# Nanobody mutations against a core-binding domain protein

The target is a core-binding (CB) domain-containing protein from Enterobacterales.

Target sequence: MTFEQLLEEYFFARLLRPDTQSCYCTAVNQFTHWRNVLPAEVTPHMVLEWRHYLLNVRCIKPVSWNHYMRHMRALYNFAIEQGLLEQFINPFQKTSLWESRKKKKTLTRE

Starting nanobody, numbered sequentially along the chain: QVQLQESGGGLVQPGGSLRLSCAASGTISSTFMLGWYRQAPGKERELVASITSGGNTNYAESVEGRFTISRDNVKNTLYLQMNSLKPEDTAMYYCRDMFSDSWGQGTQVTVSS

Predicted starting complex, target first:
Amino acid sequence: MTFEQLLEEYFFARLLRPDTQSCYCTAVNQFTHWRNVLPAEVTPHMVLEWRHYLLNVRCIKPVSWNHYMRHMRALYNFAIEQGLLEQFINPFQKTSLWESRKKKKTLTRE
Amino acid sequence: QVQLQESGGGLVQPGGSLRLSCAASGTISSTFMLGWYRQAPGKERELVASITSGGNTNYAESVEGRFTISRDNVKNTLYLQMNSLKPEDTAMYYCRDMFSDSWGQGTQVTVSS
């Protein structure tokens, strides 16, 4: 299962406007250009590495990061719900990737 | 990085037809989703049609039934068949790789009696 196949399944199953479809494409493109892996190979640690890369190396705005995360999370929730990926844990799940700068030592709260 | 080049624009009478082409080349990671946009003088750019590599299409209401988007995945070429052209279809037409957010330079379509 490739990201393109996953996007195709998602767009077939959801009635999305083209601008919304483009947002999903942009998020996937940003991730796959950074790391060329299959959807099933993405781990929560890899997502934390991606956050560091985007925010600290590419210096994108936090709102853009949150935008990418929202779309990737929704895509993986769909994939897990539909059985397109065998895993039960969404690597983009918000609770494992909480980015509050005010909670300095509790990044891994569960 | 994707490079896009449009062709096929021109002057045509109302009720006529044109076929636009867009060749995608360069460093290509994906041409998953391609689209045609247009911008008339004094108006905002609007989506005309989009297509995925799997053939999922969308059309603006104003062109549905008259325009047909298609693609050749082997040649990485996007097409727009425009039939029953009207003066309000006069615009600069742009090809977009919606996956990488790359744009072509545009091709002018003018529908005039």

Every structure and outcome here is a computed prediction, not a laboratory measurement.

## CDR3 and the other binding loops

Problem: If Met33Leu/Gly54Ser/Asn58Ser/Phe99Leu were the only difference from the starting nanobody, would predicted binding remain the same?

Solution: No, it is predicted to decrease sharply. Originally, binder Met33 rests against target Gln21 and Cys25, and binder Gly54 grazes target Glu8. Binder Asn58 meets target Pro18 and hydrogen-bonds to Gln21, while binder Phe99 covers target Cys25, Val28 and Asn29. The variant cannot be placed reliably, and no single mutation can be blamed. The starting nanobody remains the parent sequence, the best design so far.

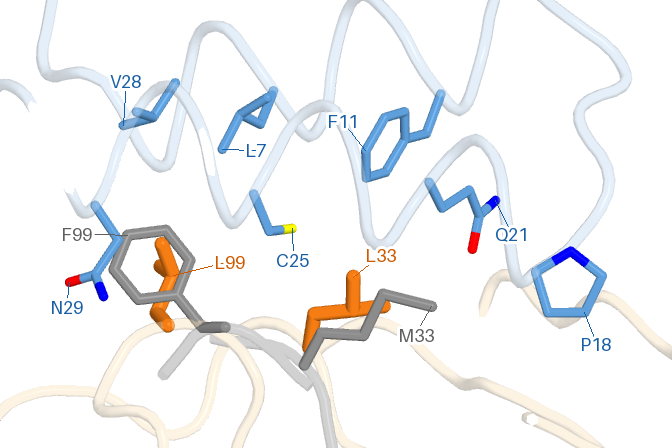
Phe99Leu and Met33Leu, with old side chains gray, new ones orange, and target residues including Gln21, Cys25 and Asn29 blue. These views use one predicted model apiece and draw its polar contacts as dashes; only those that persist from model to model count as bonds in the text.

Problem: Is Met98Ile a gain or a loss for predicted binding?

Solution: Seemingly a gain. In CDR3, Met98 only brushes target Pro18, Ser22 and Cys25, whereas isoleucine settles against Ser22. Its compact, branched side chain may fit this helix better than flexible methionine. Binder Asn56 also gains a hydrogen bond to the backbone of target Phe11. This design becomes the parent sequence.

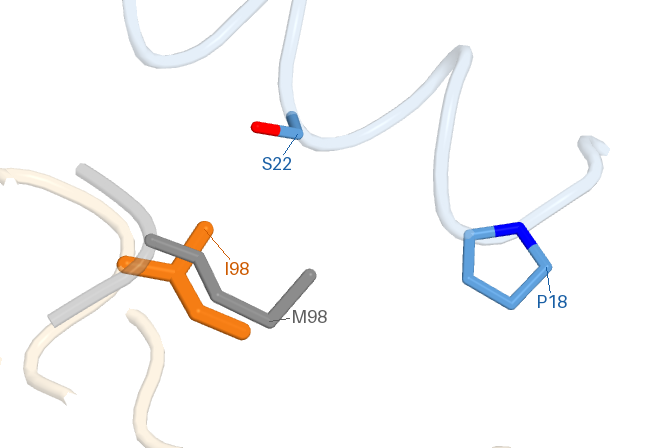
Met98Ile beside target Pro18 and Ser22.

Problem: Does Phe99Gly improve predicted binding to the target?

Solution: No, it is modelled as roughly neutral and is not kept. The ring's packing against target Cys25, Val28 and Asn29 gives way to faint contact with Cys25, Thr26 and Asn29. Binder Thr52 gains packing against target Phe11, while binder Asn56 loses its bond to that residue's backbone. Despite its contacts, the ring appears dispensable.

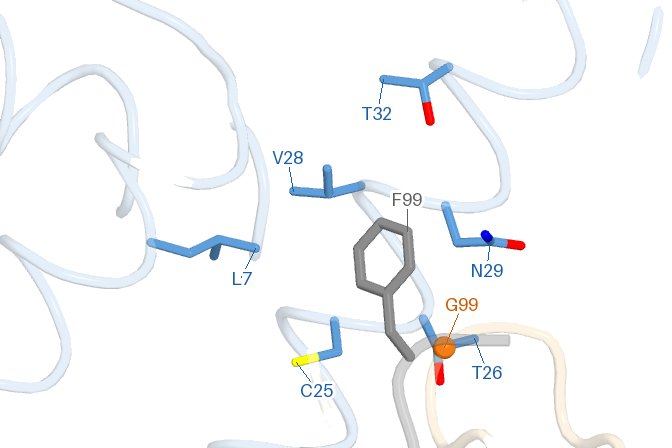
Phe99Gly with target Cys25, Thr26, Val28 and Asn29.

Problem: If Met33Leu/Asn56Gly/Asn58Thr/Phe99Leu were the only difference from the parent sequence, would modelled binding hold steady?

Solution: No, it is expected to fall steeply, and the design is dropped. No dependable pose emerges. The mutations remove the binder amides that bond to target Gln21 and the Phe11 backbone, and reshape two side chains lying against target Cys25. Both heavy losses so far include Met33Leu and Phe99Leu, but neither design isolates them.

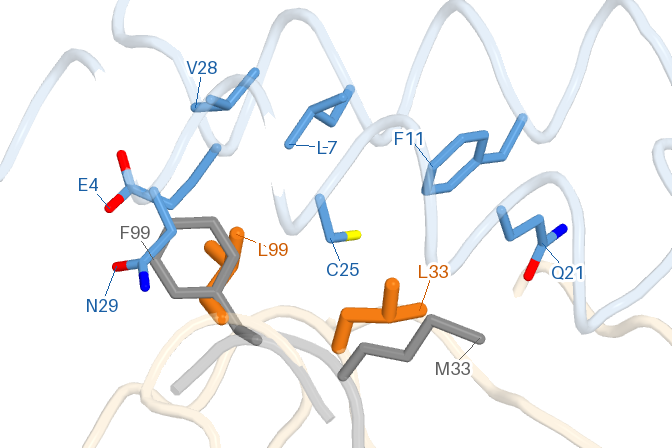
Phe99Leu and Met33Leu near target Phe11, Gln21, Cys25 and Asn29.

## Around the target's Glu4 and Glu8

Problem: Would Ser53Pro count as a gain or a loss for computed binding?

Solution: Seemingly a large loss, so serine stays. This CDR2 residue only skims target Glu8, yet the proline variant has no trustworthy placement. Proline restricts the backbone and removes its amide hydrogen, so it may distort the loop that presents the neighboring contact residues.

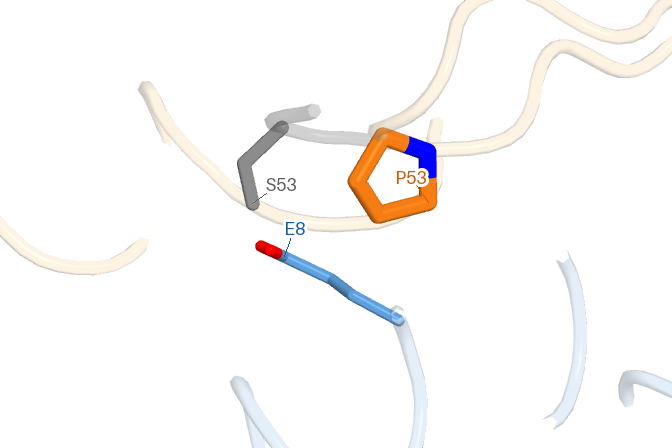
Ser53Pro beside target Glu8.

Problem: Does Phe32Gly improve modelled binding?

Solution: No, it makes predicted binding worse and is set aside. Phe32 in CDR1 lies against target Glu4, Leu7, Glu8, Phe11 and Cys25. Glycine keeps only a glancing contact with Glu8, and the nanobody sits differently. The ring probably anchors it by spanning nonpolar surface between the target's helices.

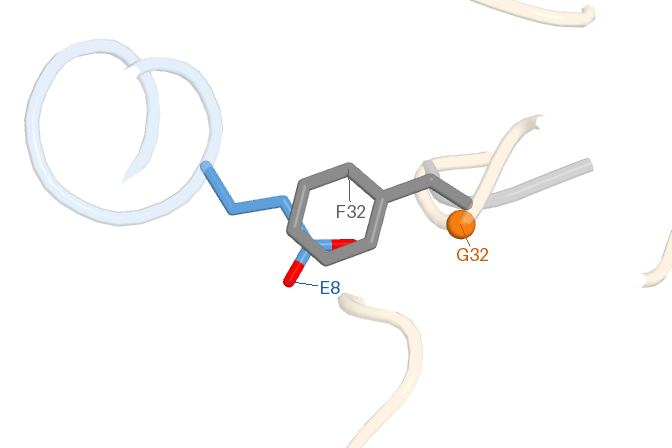
Phe32Gly near target Glu8, with the old binder laid onto the new pose.

Problem: With Ser29Ala as the only change to the parent sequence, would predicted binding stay the same?

Solution: No, it is expected to increase, and the mutation is carried forward. This CDR1 position loses a hydroxyl but makes only marginal contact with target Glu4 either way. The contacts do not explain the gain.

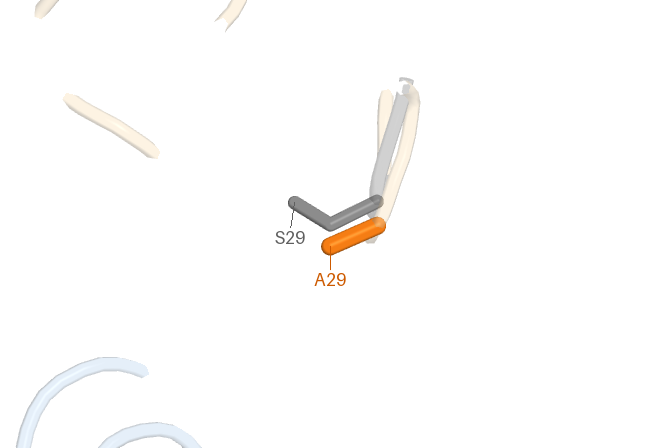
Ser29Ala, with no target residue close enough to be drawn.

## Along the target's helix from Pro18 to Asn29

Problem: Is the Ile98Val variant a gain or a loss for predicted binding?

Solution: Seemingly a loss, so isoleucine stays. Both side chains sit against target Ser22. Valine keeps the branching but is one carbon smaller, and may fill the space less fully. Together with the methionine comparison, this suggests that both size and shape matter here.

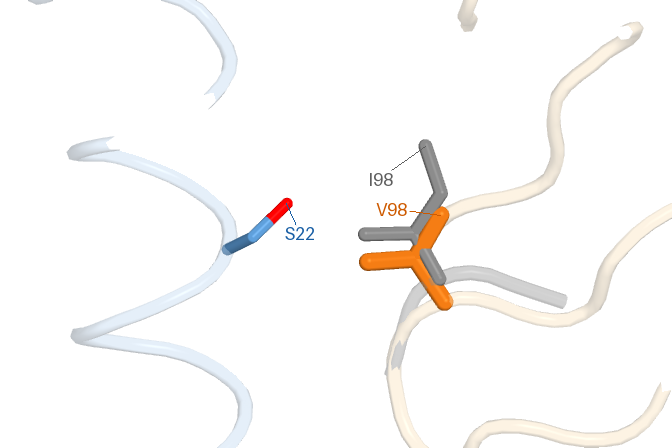
Ile98Val beside target Ser22.

Problem: Does Ser53Asp/Gly54Pro/Asn58Arg/Phe99Tyr improve computed binding?

Solution: No, predicted binding is far worse, and the parent sequence stands. There, binder Ser53 lies near target Glu8, which accepts a hydrogen bond from the binder's Gly54 backbone. Aspartate could repel Glu8, and proline cannot donate that bond. Arginine replaces a partner of target Gln21, and tyrosine adds a hydroxyl to the ring facing target Leu7, Cys25, Val28 and Asn29. With no reliable pose and four simultaneous mutations, the cause stays uncertain.

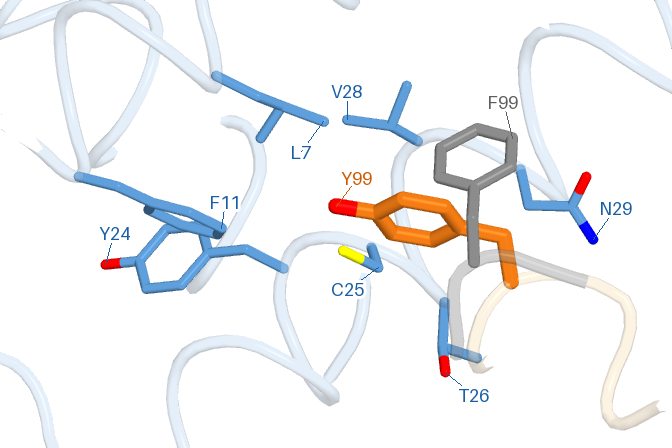
Phe99Tyr near target Cys25, Val28 and Asn29, with the variant laid onto the earlier design's pose.

Problem: If Thr31Ile/Asn58Ser/Phe99Leu/Ser100Asp were the only difference from the parent sequence, would predicted binding remain the same?

Solution: No, it is modelled to increase, and all four mutations are kept. Binder Ser58 still meets target Pro18 but bonds to the backbone of Leu16 instead of to Gln21. Binder Ser50 now bonds to target Gln21, and binder Thr52 gains packing against target Glu8 and Phe11. Binder Leu99 retains target Cys25 and Asn29 while giving up Leu7 and Val28.

Binder position 31 has no persistent contact before or after, and position 100 loses its light touch on target Asn29. The rearranged CDR2 contacts may account for the gain, though no mutation earns sole credit. Asn58Ser and Phe99Leu also appear in the first design, so their company evidently matters.

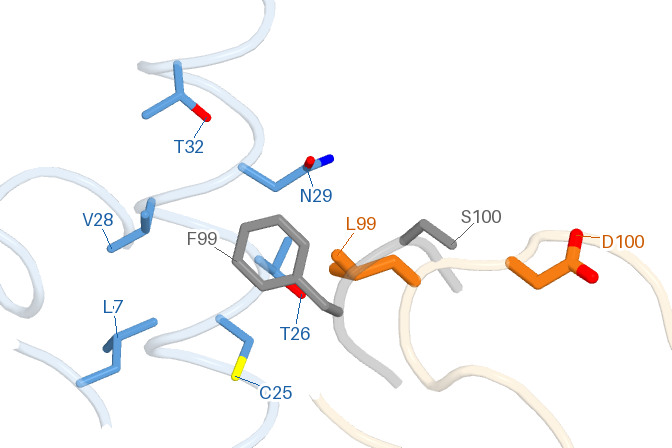
Phe99Leu and Ser100Asp with target Cys25, Val28 and Asn29.

## CDR2 and the target's surface from Glu8 to Gln21

Problem: Does Ser50Gln amount to a gain or a loss for modelled binding?

Solution: Seemingly a heavy loss, and it is discarded. Binder Ser50 hydrogen-bonds to target Gln21, whereas the variant finds no convincing pose. Glutamine can also form hydrogen bonds, but it is probably too long for a gap that serine already bridges.

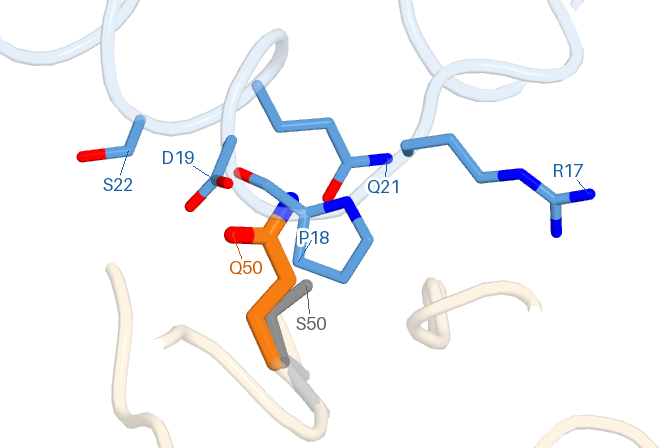
Ser50Gln near target Pro18, Gln21 and Ser22, with the variant laid onto the earlier design's pose.

Problem: Does Tyr59Thr improve predicted binding?

Solution: No, it makes computed binding much worse, so tyrosine stays. The binder's backbone at this position bonds to target Arg17 in both designs, so that contact does not explain the loss. The ring may support the nanobody's own structure around CDR2.

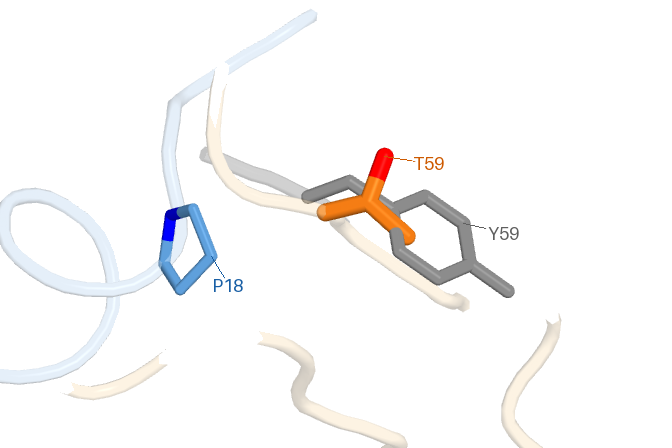
Tyr59Thr beside target Pro18.

Problem: If Ser58Arg were the sole change to the parent sequence, would predicted binding be unaffected?

Solution: No, it is expected to drop greatly, and serine is retained. Binder Ser58 nestles against target Pro18 and bonds to the Leu16 backbone, while the arginine variant cannot be positioned with confidence. A long, charged side chain may crowd this spot or be repelled by target Arg17.

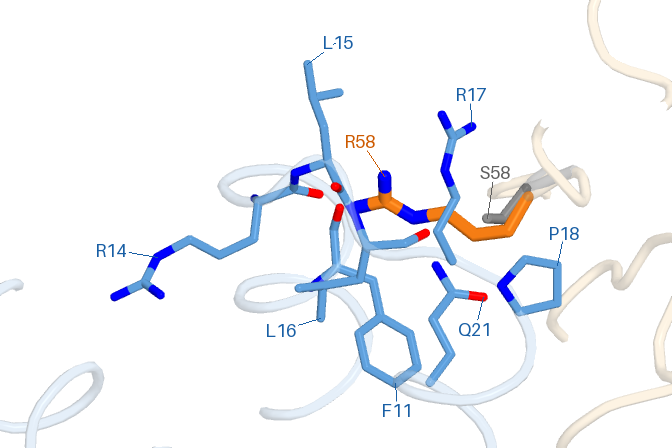
Ser58Arg near target Leu16, Arg17 and Pro18, with the variant laid onto the earlier design's pose.

Problem: Is Asn56Tyr a gain or a loss for expected binding?

Solution: Seemingly a loss, so asparagine stays. Binder Asn56 touches target Phe11 and hydrogen-bonds to both its backbone and target Gln21. Tyrosine lies against target Phe11 and Phe12 but makes neither bond. Binder Ser50 gains packing against target Pro18, while binder Thr52 loses it against target Phe11. The new aromatic contact apparently cannot replace a well-placed amide.

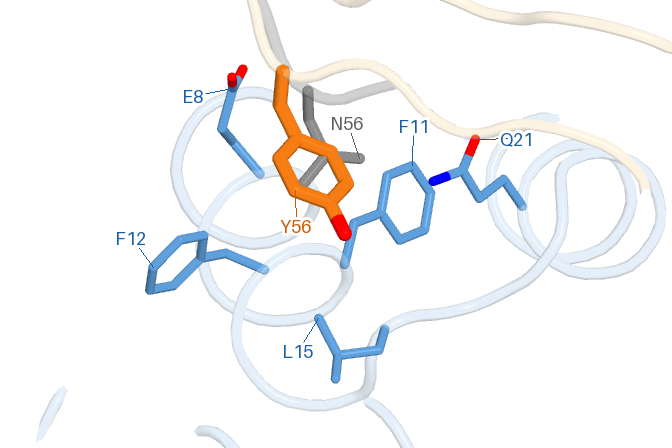
Asn56Tyr with target Phe11, Phe12 and Gln21.

Problem: Does Phe32Arg/Ser50Asp/Ser53Phe/Ser58Thr improve modelled binding?

Solution: No, predicted binding is far weaker, and the design is not kept. It has no credible pose. Charged side chains replace the ring lying against target Leu7 and Phe11 and the hydroxyl bonded to target Gln21. Bulk is also added near target Glu8 and Pro18. Buried charge and crowding are both plausible costs, but this design cannot separate them.

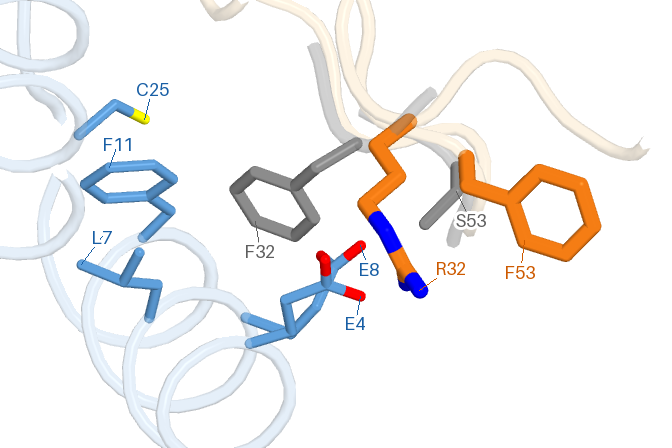
Phe32Arg and Ser53Phe near target Leu7, Glu8 and Phe11, with the variant laid onto the earlier design's pose.

Problem: If Thr52Tyr/Gly54Lys/Asn56Trp/Ser58Met were the only difference from the parent sequence, would computed binding remain the same?

Solution: No, it is predicted to decrease sharply, and the parent sequence stands. All four original residues form hydrogen bonds: Thr52 and the Gly54 backbone with target Glu8, Asn56 with target Phe11 and Gln21, and Ser58 with target Leu16. Every replacement is larger, and no dependable placement results. Together they probably overfill a closely fitting polar surface.

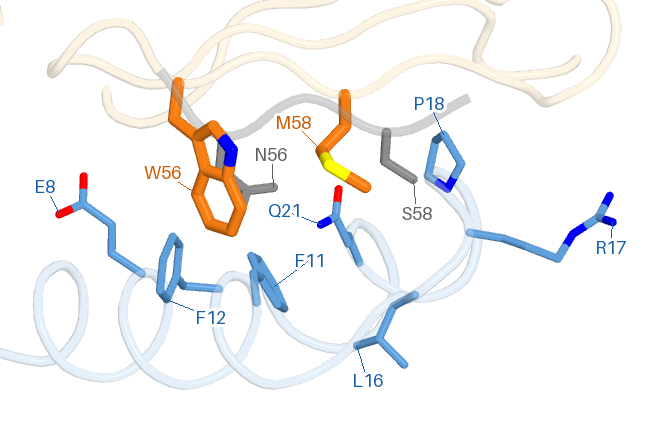
Asn56Trp and Ser58Met with target Phe11, Leu16, Pro18 and Gln21.

## The whole interface

The best design carries Ser29Ala/Thr31Ile/Asn58Ser/Met98Ile/Phe99Leu/Ser100Asp. It is predicted to bind far better than the starting nanobody, and its interface is modelled with confidence.

Final sequence: QVQLQESGGGLVQPGGSLRLSCAASGTIASIFMLGWYRQAPGKERELVASITSGGNTSYAESVEGRFTISRDNVKNTLYLQMNSLKPEDTAMYYCRDILDDSWGQGTQVTVSS

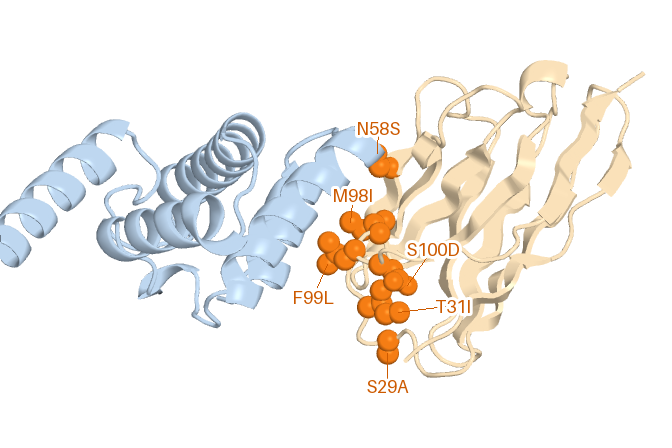
The whole final complex, with the target pale blue, the binder pale orange, and side chains that differ from the start as orange spheres.

Against the target's helices, the predictions favor well-fitted nonpolar side chains. Binder Phe32 spans the patch around target Leu7, Phe11 and Cys25, with binder Met33 alongside. At binder position 98, isoleucine suits target Ser22 better than methionine or valine, while position 99 needs no aromatic ring. In the framework, Leu47 meets target Pro18 and Asp19, Glu61 rests against target Arg17, and binder Glu64 forms a salt bridge with it, although no mutation tests these three.

In CDR2, the predictions favor small hydrogen-bonding residues: Ser50, Thr52, Gly54, Asn56 and Ser58, which engage target Glu8, Gln21 and the backbone at Phe11 and Leu16. They also favor binder Ala29 and Tyr59, for reasons the contacts leave open. They disfavor removing the ring at binder position 32, placing proline at 53, and putting longer or bulkier side chains at 50, 56 or 58.